# A minibinder against a fungal ABM domain

The target is an ABM domain-containing protein from the fungal order Sordariales, and the sequence used may be just one domain of it. Its binding site lies where a helical stretch and a loop meet a beta sheet.

Target sequence: MTLPFLVFLYPKPEKLARAEELAQIISDYVKANEPGVLQYQWFRVADDPDGPAIAVKETYADQASLDAHKETPKFAWLVKISQEEDIFRAPLKVLPIDFITGFDRR

Starting binder, 69 residues: SEPPPPGETPEERRQREQRLEMLRLLKRVYRKAVASGEVPEDTLRDIAEFIRYLGSPEARARGKFYLFH

In the starting model, the binder's first two helices lay against the target's helical stretch from K70 to Q83. The binder's tail, F65 to H69, ran past the target's F88 to L92 loop and reached the sheet.

Nothing was measured in the lab: every structure and every change in binding was computed. Each variant was compared with its parent, the best design up to that point. Edited positions always belong to the binder, and the residues they contact belong to the target.

## The tail and the first helix

K64->P was a predicted loss for binding. K64, just ahead of the tail, had only grazed the target's Q83, and proline made no steady contact. Nearby, the binder's R62 lost its salt bridge to D86, although its D46 picked up K80. Proline restricts the backbone, so it may have changed how the tail left the preceding helix. The edit was dropped.

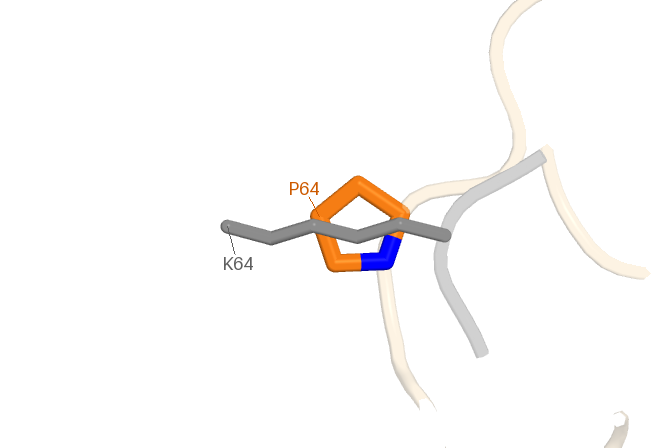
K64->P, with the old side chain gray and the new one orange; target residues, blue in these close-ups, are too distant to be drawn here. Each close-up shows one of several predicted models, with close polar atoms joined by dashes; the description keeps to bonds found in a majority of the models.

R28->F was flagged as a possible no-op for predicted affinity. On the first helix, R28 had formed a salt bridge with the target's E71, and phenylalanine rested against the same residue instead. The charge pair seemed dispensable, perhaps because the binder's K32 also paired with E71. The parent stayed.

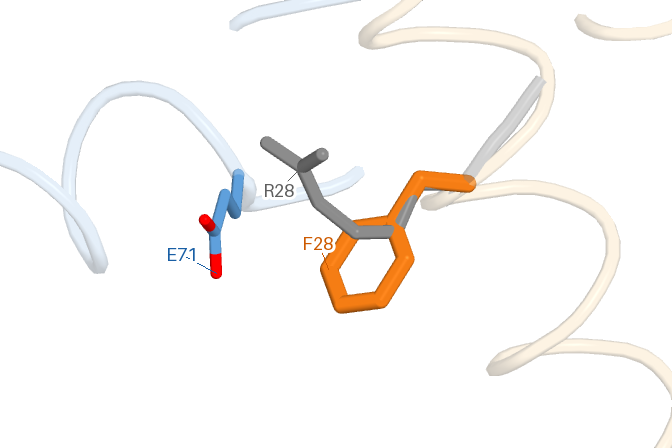
R28->F beside the target's E71.

Incorporating F68->M was predicted to boost affinity. The tail's F68 had sat in a largely hydrophobic pocket, touching the target's L9, L22, W42, L78, S82 and F88. Methionine kept L9, L78 and F88, gave up the others, and reached F75 and V79. A flexible chain may have suited the pocket better than a rigid ring. The binder's M22 also gained A76, and its H69 gained F5. This variant became the parent.

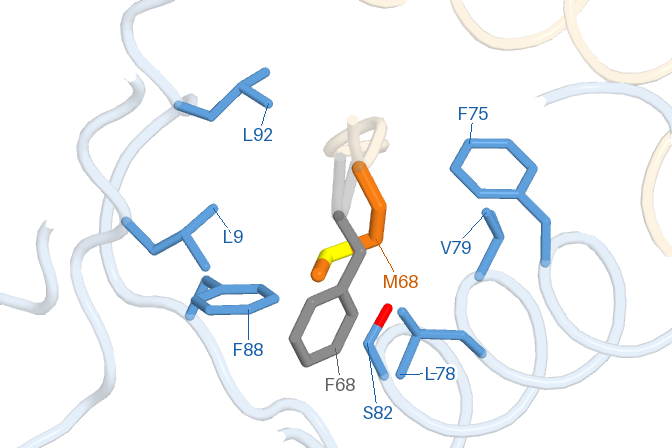
F68->M among the target's L9, F75, L78, V79, S82, F88 and L92.

## The helices facing A76 to Q83

Relative to the parent, L26->R with R62->F greatly weakened the predicted association. L26 on the first helix had touched the target's A76, while R62 on the third had hydrogen-bonded to the backbone of Q83 and paired with D86. The variant could not be placed reliably on the target. Adding charge at a nonpolar contact and removing a polar anchor were both plausible causes, and neither edit was kept.

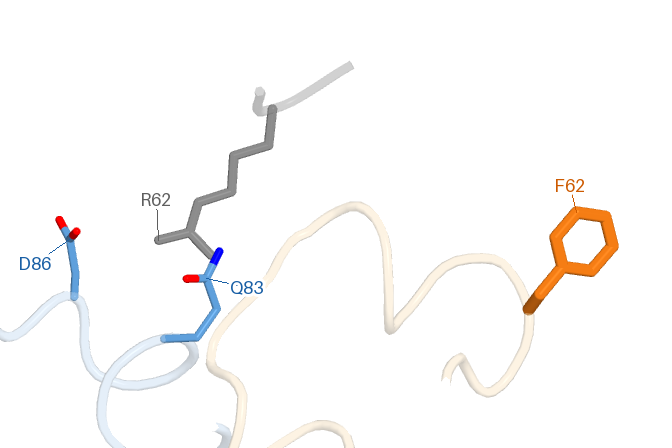
R62->F near the target's Q83 and D86, with the variant laid onto the parent's pose.

Within the binder, F50->D with Y66->F sharply decreased predicted affinity. F50 on the second helix had covered the target's V79 and K80, and Y66 in the tail had lain along F88 to P91. No dependable pose emerged. A carboxylate is a poor partner for valine, but the tyrosine hydroxyl vanished at the same time, so the blame could not be assigned. Both edits were discarded.

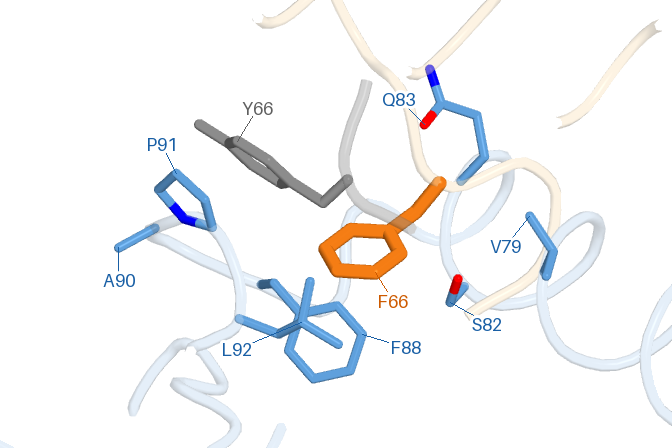
Y66->F near the target's V79, S82, Q83, F88, A90, P91 and L92, with the variant laid onto the parent's pose.

F50->M alone was a large predicted loss for binding, again with no trustworthy pose. Methionine is hydrophobic too, so being nonpolar was apparently not enough here. The broad, rigid face of phenylalanine may have been needed to cover the target's V79 and the aliphatic stem of K80. F50 stayed.

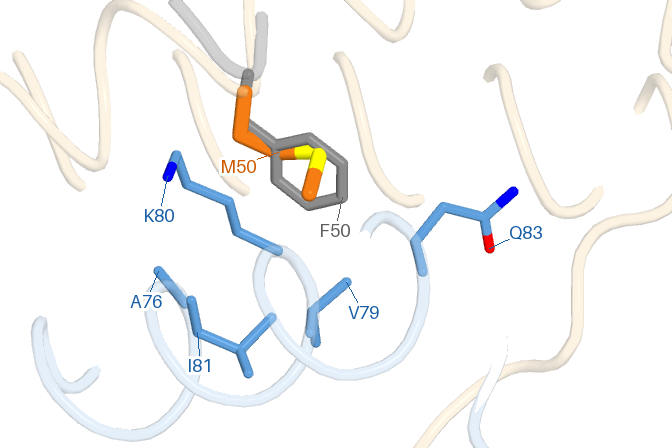
F50->M near the target's A76, V79, K80, I81 and Q83.

## The tip of the tail

R14->F with H69->N was flagged as probably making little difference to predicted affinity. On the first helix, F14 settled against the target's P91, which arginine had only brushed. The binder's terminal H69 had touched F5, V7, E58 and V94 and hydrogen-bonded to E58 and the backbone of Y40. Asparagine retained the E58 bond and the V94 contact and added a bond to K70, but lost the rest. The edits could each have been neutral or could have offset one another, and the parent stayed.

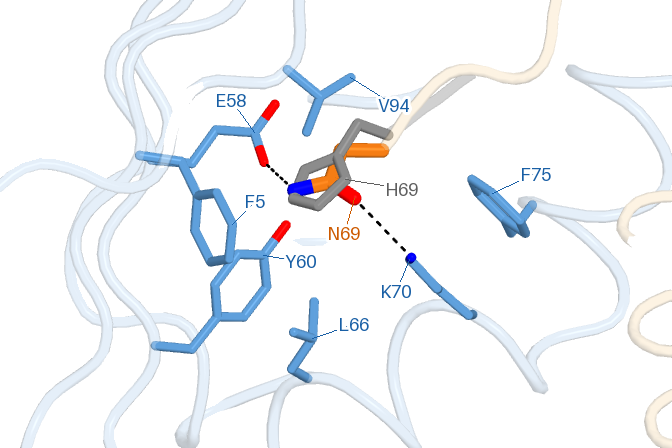
H69->N among the target's F5, E58, Y60, L66, K70, F75 and V94.

Incorporating M68->S was predicted to reduce affinity. Where methionine had reached the target's L9, F75, L78, V79 and F88, serine touched only L78, and the binder's H69 lost F5. A small polar side chain probably left much of the hydrophobic pocket empty. The edit was dropped.

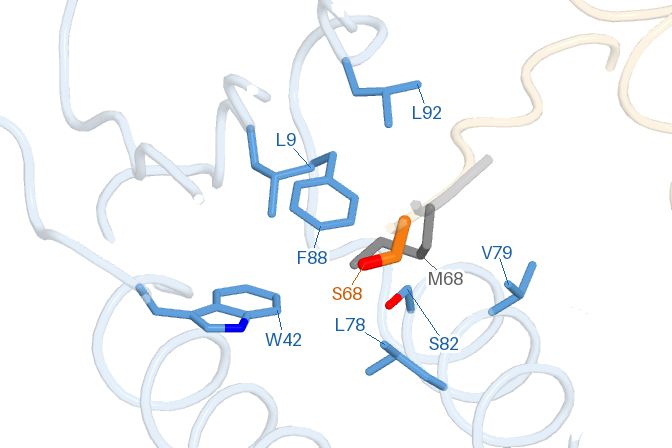
M68->S with the target's L9, W42, L78, V79, S82, F88 and L92.

## Around the target's V79

Relative to the parent, F50->W with K64->S weakened the modelled association. Tryptophan kept the target's K80 but traded V79 for Q83. Serine preserved the backbone hydrogen bond to Q83 that K64 made in this parent. The larger ring shifting off V79 was a plausible explanation, though the pair left that unproven. Neither edit was carried forward.

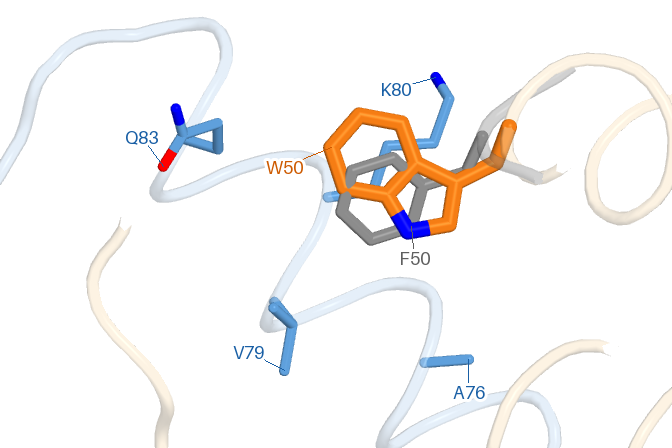
F50->W near the target's A76, V79, K80 and Q83.

Within the binder, M22->K with Y66->M greatly decreased predicted affinity. M22 on the first helix had rested on the target's A76 and V79, and Y66 on the loop from F88 to P91. The variant's position on the target was too uncertain to interpret. Either a charge on that nonpolar patch or the loss of the aromatic ring could have been responsible, and both edits were discarded.

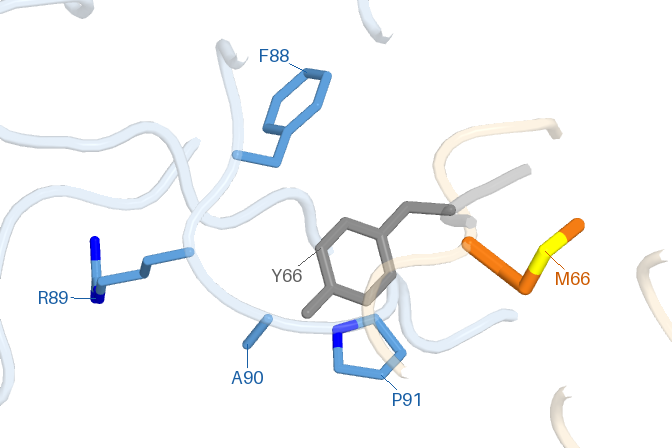
Y66->M near the target's F88, R89, A90 and P91.

## The tail along the pocket and sheet

M68->I was a predicted gain for binding. Isoleucine kept the target's F75, L78, V79 and F88 and exchanged L9 for L92. The first helix adjusted as well: the binder's L25 gained F75, L26 gained V79 and V29 gained A76, although M22 lost A76 and the tail's F65 and Y66 each gave up some contact. The compact, branched side chain may have let the helix and tail seat better together. This variant became the parent.

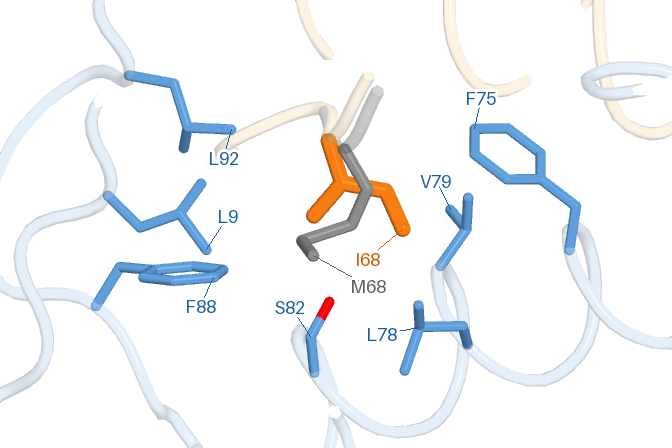
M68->I among the target's L9, F75, L78, V79, S82, F88 and L92.

Y66->F, on its own, was flagged as a possible loss of predicted affinity. Phenylalanine still lay against the target's F88, A90 and P91 and added R89, but the backbone hydrogen bond with Q83 disappeared. The first helix also lost its newly gained contacts. Since the side chains differ only by a hydroxyl, that group may have helped position the tail. Y66 stayed.

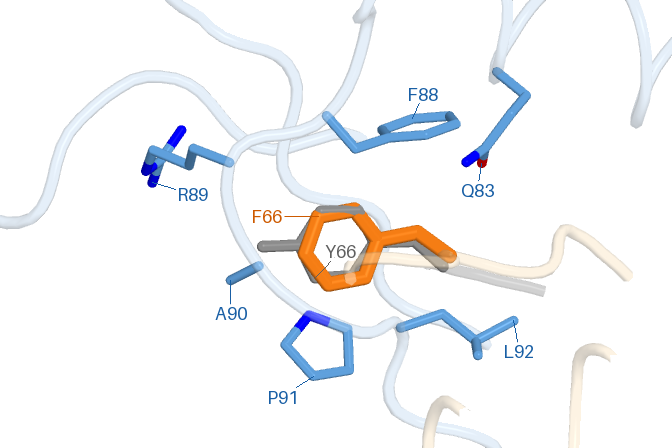
Y66->F beside the target's Q83, F88, R89, A90, P91 and L92.

Incorporating I68->P was predicted to reduce affinity sharply. Proline still touched the target's L78, V79 and F88 but no longer reached F75 or L92, and the first helix again lost its recent contacts. Although nonpolar, proline is short and constrains the backbone, so it probably filled the pocket poorly. The edit was dropped.

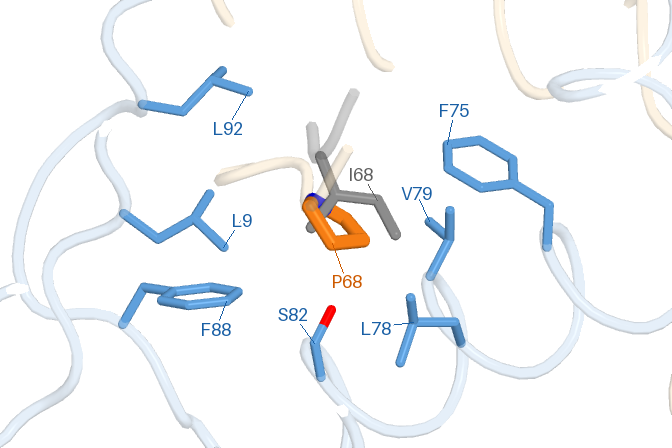
I68->P among the target's L9, F75, L78, V79, S82, F88 and L92.

Relative to the parent, H69->G greatly weakened the predicted association. In this parent, the binder's histidine had touched the target's F5, V7, K70 and V94 and hydrogen-bonded to E58. Glycine lost all of that and made only a backbone hydrogen bond with the target's own H69. The tail's tip seemed to need a side chain to anchor it against the sheet, and histidine was retained.

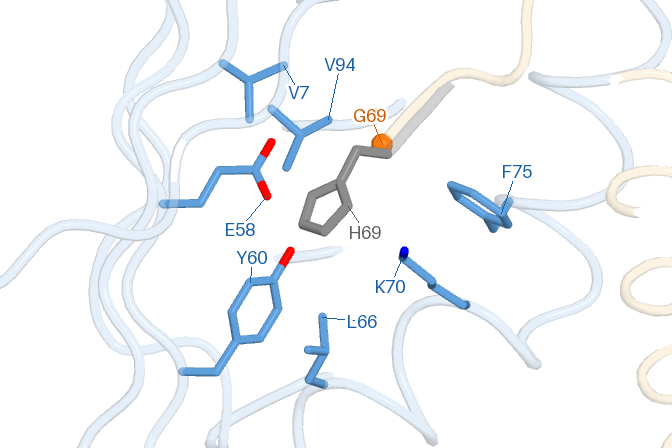
H69->G with the target's V7, E58, Y60, L66, K70, F75 and V94.

Within the binder, L67->I with H69->N sharply decreased predicted affinity. I67 kept leucine's contact with the target's V79 and added L92. N69 hydrogen-bonded to E58 and the backbone of Y40 but lost histidine's packing. The binder's I68 reached L9 and W42, while the first helix lost contacts with F75, A76 and V79. Asparagine had been tolerated earlier, with a different parent and partner edit, so it could not simply be blamed. Neither edit was kept.

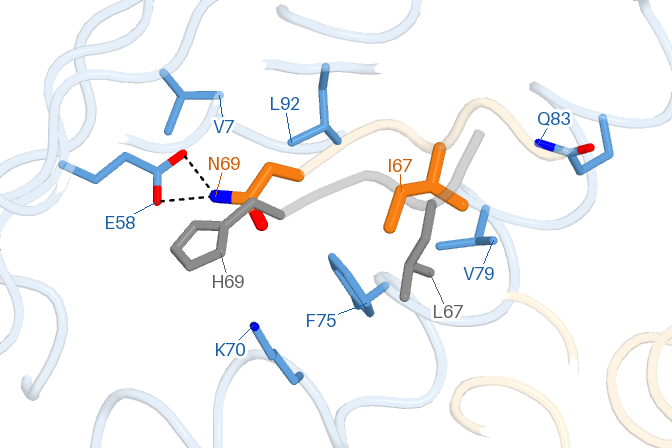
H69->N and L67->I near the target's V7, E58, K70, F75, V79, Q83 and L92.

I68->D was a large predicted loss for binding and left no reliable pose. Isoleucine had been surrounded by the target's F75, L78, V79, F88 and L92. Burying a carboxylate there would mean stripping away its water with no positive charge to compensate, which probably explained the result. The parent stayed.

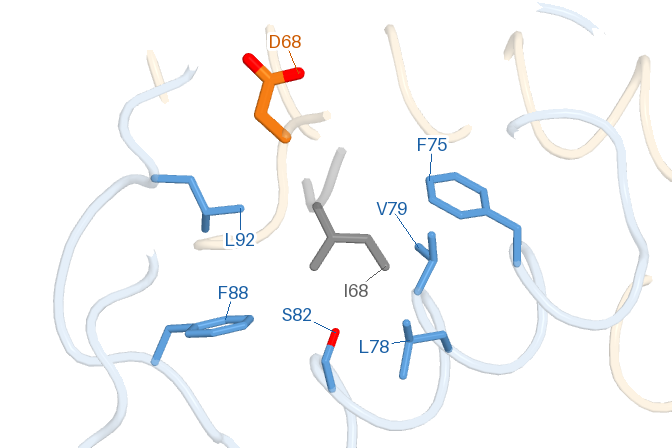
I68->D among the target's F75, L78, V79, S82, F88 and L92, with the variant laid onto the parent's pose.

L26->I with I68->M was flagged as a possible gain in predicted affinity. I26 touched the target's A76 and V79, as leucine had, and M68 kept F75, L78, F88 and L92 but lost V79. The binder's M22 gained Q83, while R62 and F65 stopped resting against it. These contacts did not clearly explain the gain. However, the variant differed from the earlier, lower-ranked M68 parent only at position 26, which pointed to I26 as helpful in that setting. Both edits were kept.

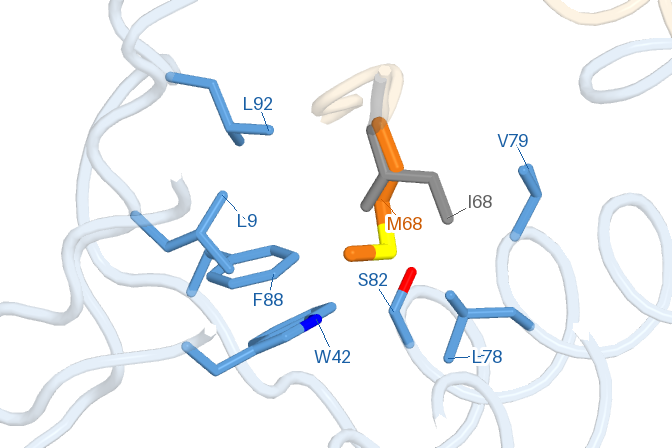
I68->M among the target's L9, W42, L78, V79, S82, F88 and L92.

## What the target wants from a binder

That last variant was the best overall. With only L26->I and F68->M separating it from the start, it was predicted to bind far better, and its interface was modelled with confidence.

Final binder: SEPPPPGETPEERRQREQRLEMLRLIKRVYRKAVASGEVPEDTLRDIAEFIRYLGSPEARARGKFYLMH

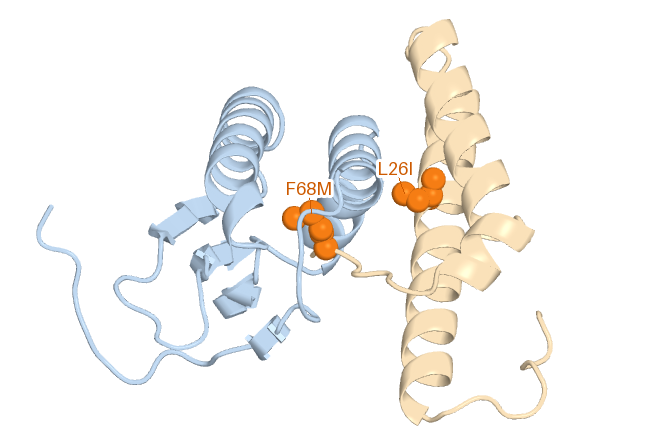
The final complex, with the target pale blue, the binder pale orange and the side chains that differ from the start as orange spheres.

The predictions favored a medium-sized hydrophobic side chain, methionine or isoleucine, at binder position 68, in the pocket formed by the target's F75, L78, F88 and L92. Phenylalanine did less well, and serine, proline and aspartate were all disfavored. On either side, they favored tyrosine at 66 along the target's loop and histidine at 69, which combined packing against the sheet with a hydrogen bond to E58. Asparagine at 69 gave mixed results, and glycine fared badly.

Over the target's A76, V79 and K80, the predictions favored nonpolar cover from the binder's M22, I26, F50 and L67. Position 50 was particular: even methionine could not stand in for phenylalanine. Charges at 22, 26 or 50 looked risky, though each was tried only alongside another edit. Proline at 64 was also disfavored, whereas position 28 could give up its salt bridge to the target's E71 with little predicted effect.